Designing a nanobody against an acyl-CoA thioesterase

The target is an acyl-CoA thioesterase from a Gemmatimonadaceae bacterium: MRYAETDQMGVVYHANYLVWCEIGRTDFIRELGTPYAELEKENIALAVVDAKLRFHGAARYDDLIRVTTSLKEVRSRMITFDYLIEHAETGSRFVSASTTLASINRDSKPVSLPADLRRKLENALT

The starting nanobody, numbered sequentially like the target, is: QVQLVESGGGLAQAGGSLRLSCAASGRSISDYPMAWFRQPPGKEREFVAAGSRSGGPTYYADSVKGRFTISRDNAKNTVYLQMNSLKPEDTAVYYCAALEVTRSEIELRWAYWGQGTQVTVSS

All structures and binding outcomes here are computed predictions, and none comes from an experiment.

Variant 1. What do E107I and L108F do to the nanobody's CDR3? Prediction: it binds worse. E107 originally forms a salt bridge with target R66, while L108 rests against target W20 and I23. The variant cannot be placed reliably on the target. Lost charge pairing or crowding by phenylalanine could be responsible, and the starting sequence remains the working design.

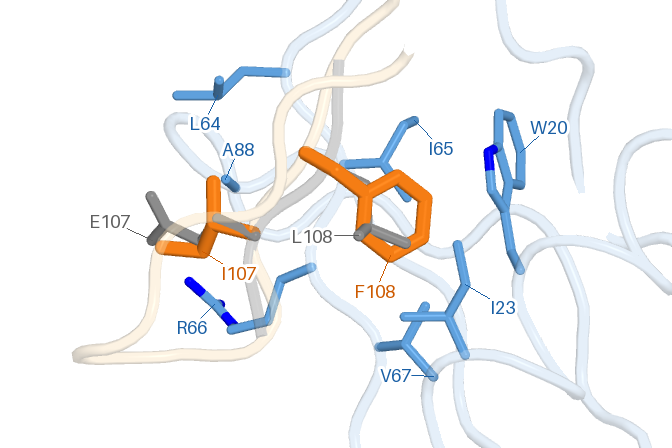
E107I and L108F near target W20, I23 and R66, with old side chains gray, new ones orange and target residues blue. The close-ups each come from a single predicted structure, whose polar contacts are dashed; a bond that most other predictions lack is treated as absent in the text.

Variant 2. How does S54Y in CDR2 fare alongside A111V in CDR3? Prediction: the effect is negative. Neither original residue touches the target consistently, and the variant has no dependable binding mode. Both replacements add bulk, but the contacts do not explain the result.

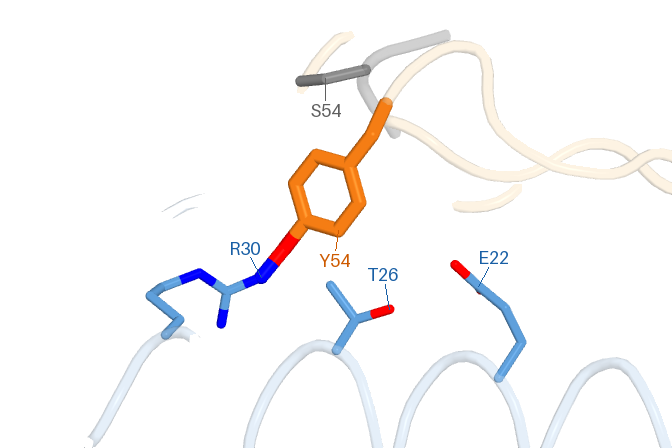
S54Y beside target E22, T26 and R30.

Variant 3. What follows from Y59N alone, in CDR2? Prediction: affinity falls. The tyrosine lies across target L18, V19 and E22, and with asparagine the model finds no convincing complex. A short polar side chain probably cannot cover this largely hydrophobic stretch of helix.

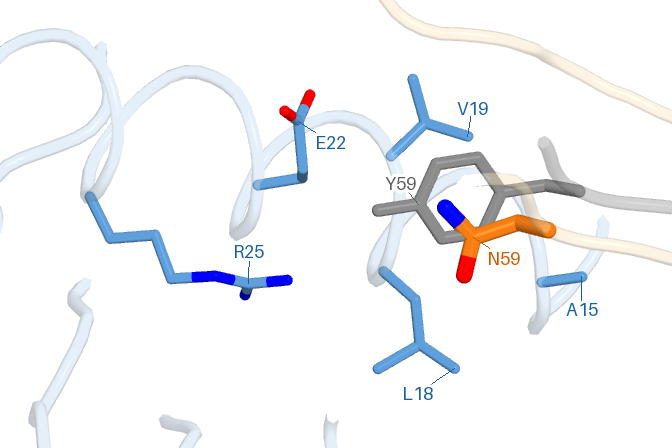
Y59N with target L18, V19 and E22.

Variant 4. What happens with W110E and Y112L in CDR3? Prediction: the variant is expected to be a weaker binder. W110 hydrogen-bonds to target N16, whereas Y112 has no lasting contact. The new binding geometry is uncertain. Losing the indole is a plausible cause, though it is not tested alone.

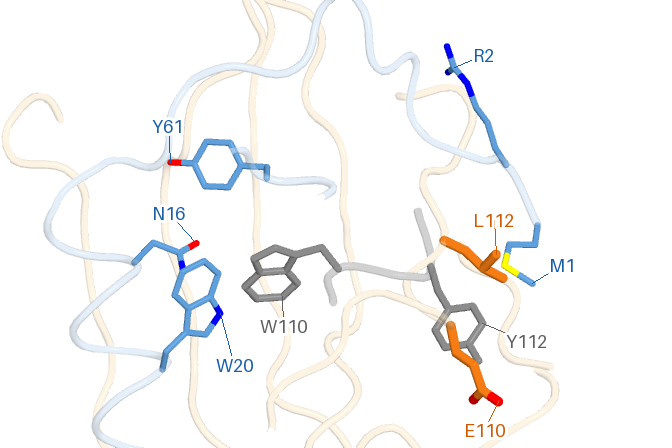
W110E and Y112L overlaid on the working design's pose, near target N16, W20 and Y61.

Variant 5. What is the effect of R53W in CDR2? Prediction: affinity rises, and this becomes the working design. The arginine sits near target R30, another positive charge. Tryptophan packs against target I23 instead, so it likely both relieves repulsion and buries hydrophobic surface. Elsewhere, binder Y59 gains a hydrogen bond to target E22, while binder R109 loses one to the backbone of target D62.

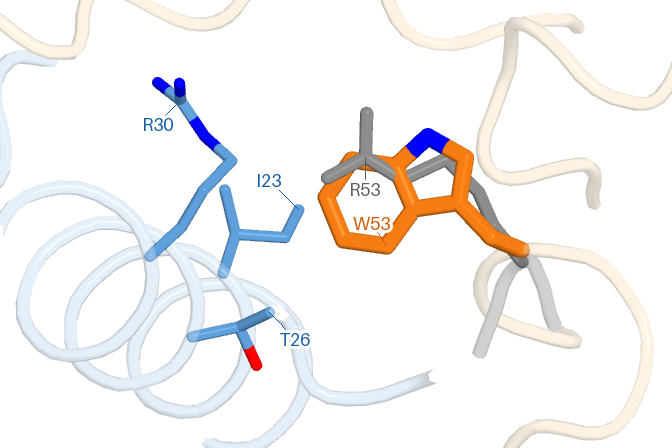
R53W among target I23, T26 and R30.

Variant 6. How do P33T in CDR1 and P57L in CDR2 compare with the working design? Prediction: affinity is about the same. Position 33 goes from packing against target I23 to grazing target V19 and I23. Leucine meets target E22 as proline does, and binder L99 settles against target W20. These small shifts may cancel, and the prolines stay.

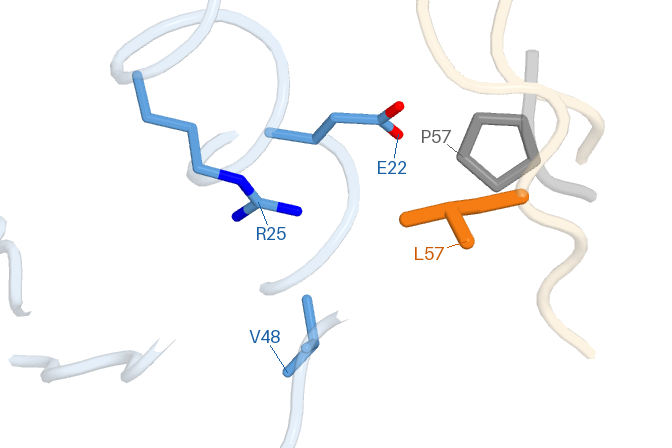
P57L near target E22, R25 and V48.

Variant 7. What comes of combining W53R, P57E and L108I? Prediction: the variant binds far worse. The original residues contact target I23, E22 and the patch around W20, respectively, and no trustworthy complex emerges without them. Restoring arginine undoes the earlier predicted gain, and a glutamate beside target E22 may add repulsion.

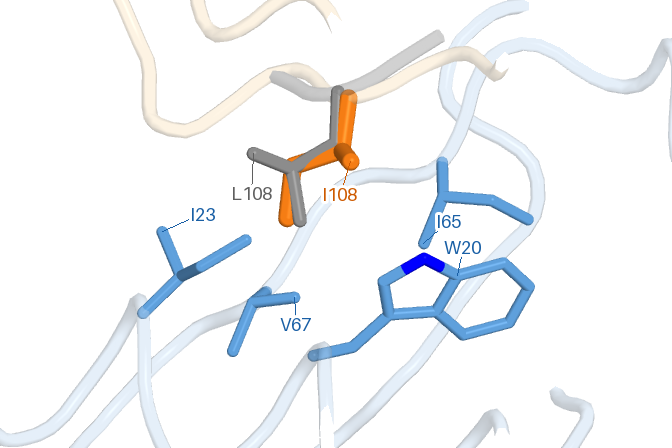
L108I with target W20, I23, I65 and V67.

Variant 8. What about S52T and G55S in CDR2, with L99T in CDR3? Prediction: affinity is lower. Position 52 trades a hydrogen bond to target E22 for packing, position 55 still only brushes target E40, and position 99 loses its light touch on target W20 and I23. Binder W53 and V101 also lose their packing against I23, so poorer coverage of that hydrophobic residue may be the cost.

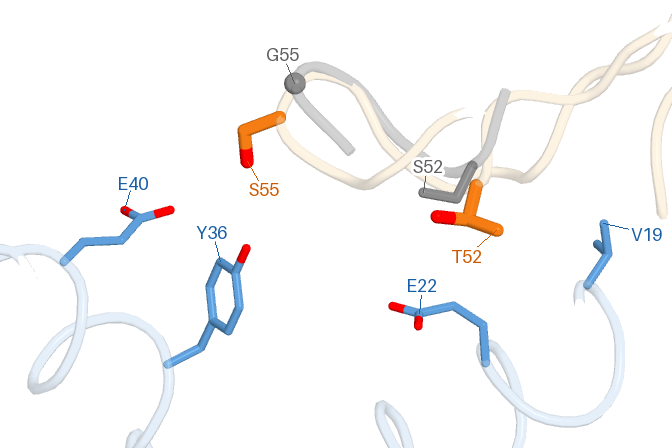
S52T and G55S near target V19, E22 and E40.

Variant 9. How does the nanobody respond to W53F and L108I? Prediction: the effect is negative. Phenylalanine only skims target I23, where the larger tryptophan packs. Isoleucine keeps leucine's contacts with target W20 and I23 and its backbone bond to target I65, while its packing shifts from I65 to V67. Shorter reach at 53 or branching at 108 could be to blame.

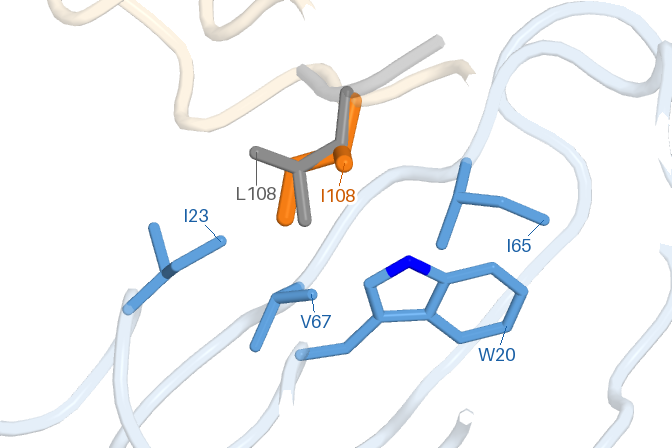
L108I beside target W20, I23, I65 and V67.

Variant 10. What do S52A and L108A do together? Prediction: the variant is expected to be a stronger binder, and both mutations are carried forward. A52 gives up the hydrogen bond to target E22. A108 sheds leucine's packing against target W20, I23 and I65 but keeps the backbone bond to I65, and framework F47 gains contact with target A15. Smaller side chains may let the nanobody seat more comfortably, although the contacts do not establish this.

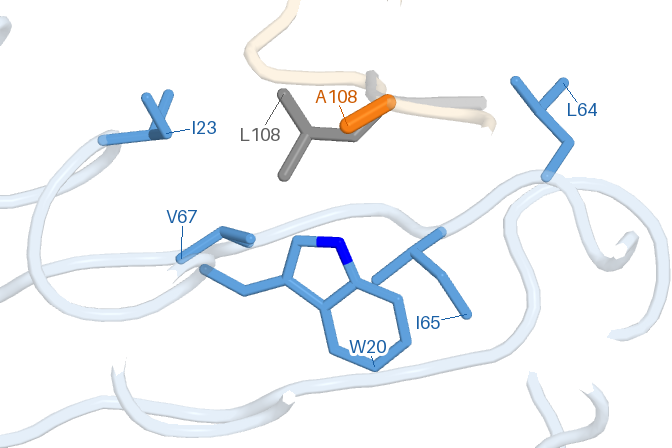
L108A with target W20, I23 and I65.

Variant 11. What is the result of A52K with I106W? Prediction: affinity falls sharply. Lysine forms a salt bridge with target E22, which alanine scarcely touches. Tryptophan keeps the contact with target D27 and the backbone bond to target V67, but packs against target E31 in place of V67. Either large side chain may fit poorly, and a new salt bridge does not guarantee a predicted gain.

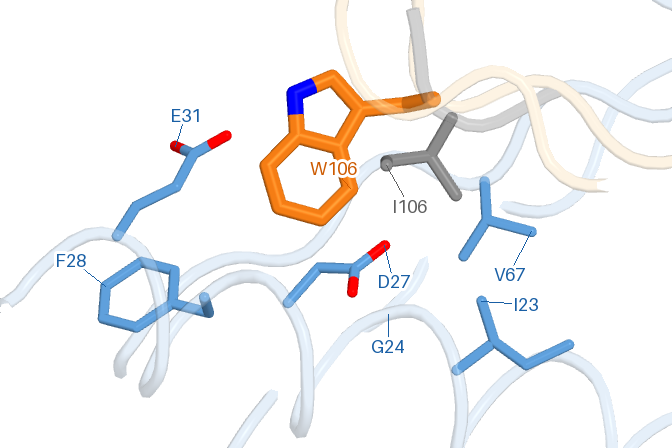
I106W near target D27, E31 and V67.

Variant 12. How do Y59G and L99D fare? Prediction: the variant is expected to be a much weaker binder. Glycine removes the ring over target L18 and V19 and the hydrogen bond to target E22. Aspartate puts a charge where leucine grazes target V19, W20 and I23. No reliable arrangement is found, and both mutations plausibly mismatch this hydrophobic surface.

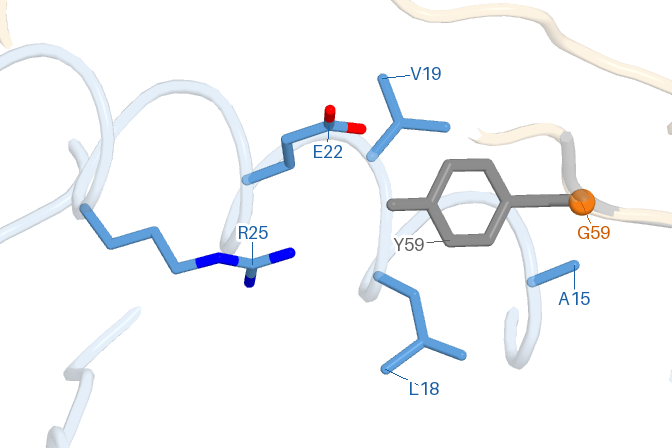
Y59G overlaid on the working design's pose, with target L18, V19 and E22.

Variant 13. What changes with E107Y and R109N? Prediction: the variant binds worse. Tyrosine still packs against target R66 and A88 but loses glutamate's salt bridge to R66 and its contact with target L64. Asparagine touches L64 as arginine does. The framework gains contacts with target Q8, G10 and Y13, which apparently do not make up for the changes in CDR3.

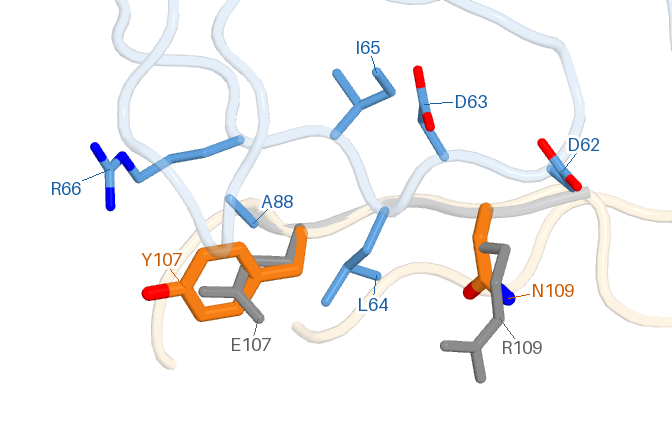
E107Y and R109N near target L64, R66 and A88.

Variant 14. What is the outcome of I106M with E107L? Prediction: affinity is higher, making this the working design. Methionine shifts its packing from target V67 to I23, keeping the contact with target D27 and the backbone bond to V67. Leucine stays against target L64 and R66 but gives up the A88 contact and the salt bridge, so that bridge appears dispensable. Flexible methionine's reach to I23 may help, though neither mutation is isolated.

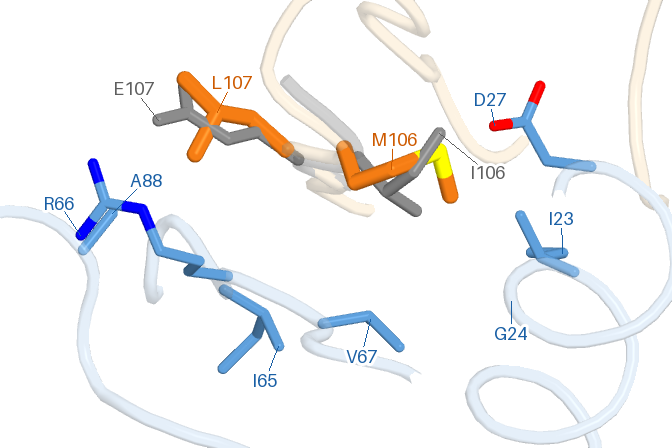
I106M and E107L among target I23, D27, R66 and V67.

Variant 15. What happens when Y59L joins A108N? Prediction: the effect is strongly negative. Leucine still covers target L18 and V19 but loses both the packing and the hydrogen bond with target E22. Asparagine keeps the backbone bond to target I65 while bringing a polar amide against target W20. Hydrophobicity alone may be insufficient at 59, and burying that amide may also be costly.

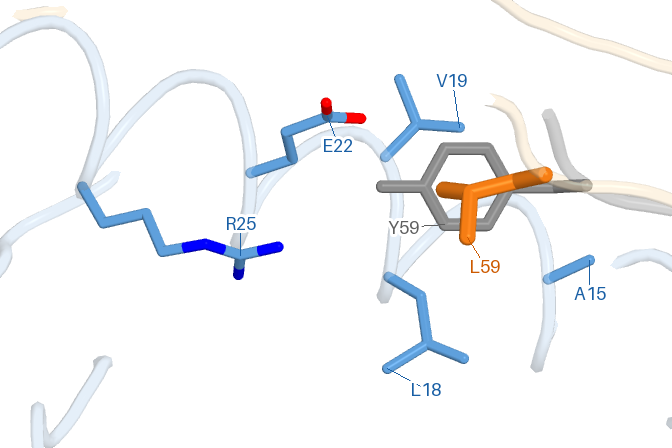
Y59L beside target L18, V19 and E22.

Variant 16. What do A50S and T58P in CDR2 do with R109K? Prediction: the variant binds better and becomes the working design. Position 50 still just brushes target V19, and 58 has no persistent contact. Lysine keeps arginine's packing against target L64 and restores the hydrogen bond to target D62's backbone. Binder P57 leaves target E22, while framework R45 gains target Y61 and F47 gains target N16 and V19. The benefit may come from this overall adjustment.

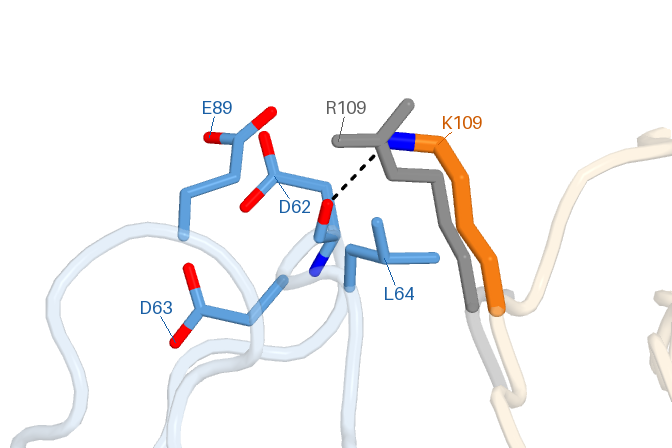
R109K near target D62, D63 and L64.

Variant 17. How do P33V, L107Q and A108G work together? Prediction: affinity falls. Position 33 moves from grazing target I23 to packing against target V19. Glutamine keeps target R66 but exchanges L64 for A88, and glycine retains the backbone bond to target I65. Binder F47 loses target V19 and binder L99 loses target I23. Weaker hydrophobic coverage or a floppier CDR3 could explain the decline.

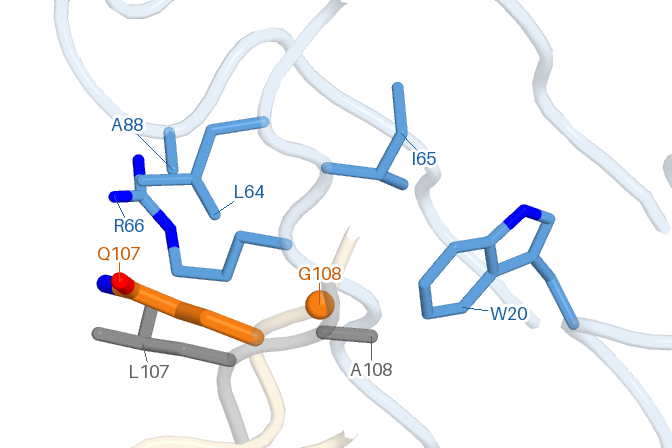
L107Q and A108G with target L64, I65, R66 and A88.

Variant 18. What follows from Y59D and M106W? Prediction: affinity is far lower. Aspartate replaces tyrosine's hydrogen bond to target E22 with a like charge, and tryptophan adds rigid bulk where methionine fits against target I23 and D27. The complex cannot be modelled with confidence. Either mutation could contribute, since every replacement at 59 and both tryptophans at 106 accompany lower predicted affinity.

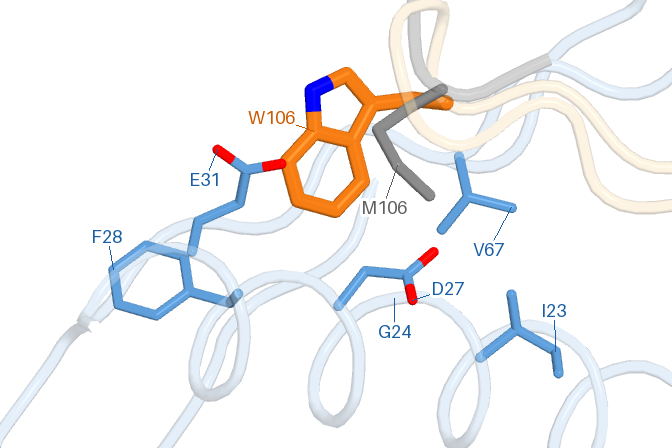
M106W near target I23, D27 and V67.

The best design is variant 16, carrying A50S, S52A, R53W, T58P, I106M, E107L, L108A and R109K. It is predicted to bind far better than the start, with a confidently modelled interface.

Its sequence is: QVQLVESGGGLAQAGGSLRLSCAASGRSISDYPMAWFRQPPGKEREFVASGAWSGGPPYYADSVKGRFTISRDNAKNTVYLQMNSLKPEDTAVYYCAALEVTRSEMLAKWAYWGQGTQVTVSS

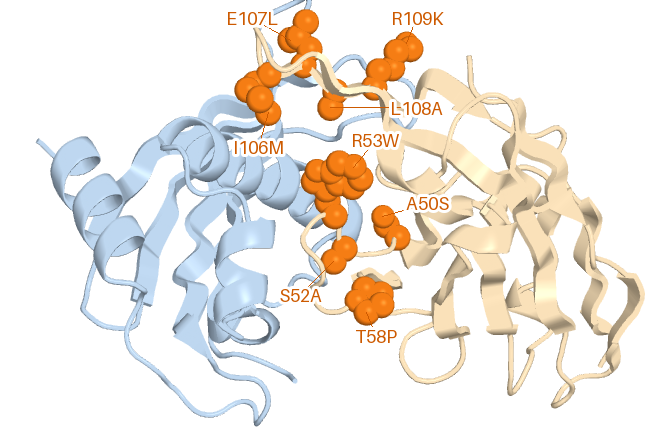
The final complex, with the target pale blue, the nanobody pale orange and side chains that differ from the start as orange spheres.

For this target, the predictions favor covering the helical face around L18, V19, W20 and I23 while hydrogen-bonding to its E22. Binder Y59 does both, and W53 supplies a large neutral ring against target I23, supported by binder L99, V101 and M106. These two aromatic residues have the clearest evidence, since each position is tested alone.

The predictions also favor pairing CDR3's backbone at 106 and 108 with target V67 and I65. The preferred side chains, inferred from combined mutations, are flexible methionine at 106, leucine at 107, small alanine at 108 and lysine at 109, with alanine at 52 in CDR2. Around this core, binder W110 bonds to target N16, binder R103 forms salt bridges with target D27 and E31, and framework F37, R45 and W113 rest against target Y61.

The predictions disfavor replacing binder Y59 or returning arginine to 53. More tentatively, they argue against bulk at 52, tryptophan at 106, aromatic or polar side chains at 108, polar residues at 99, and acidic residues beside target E22.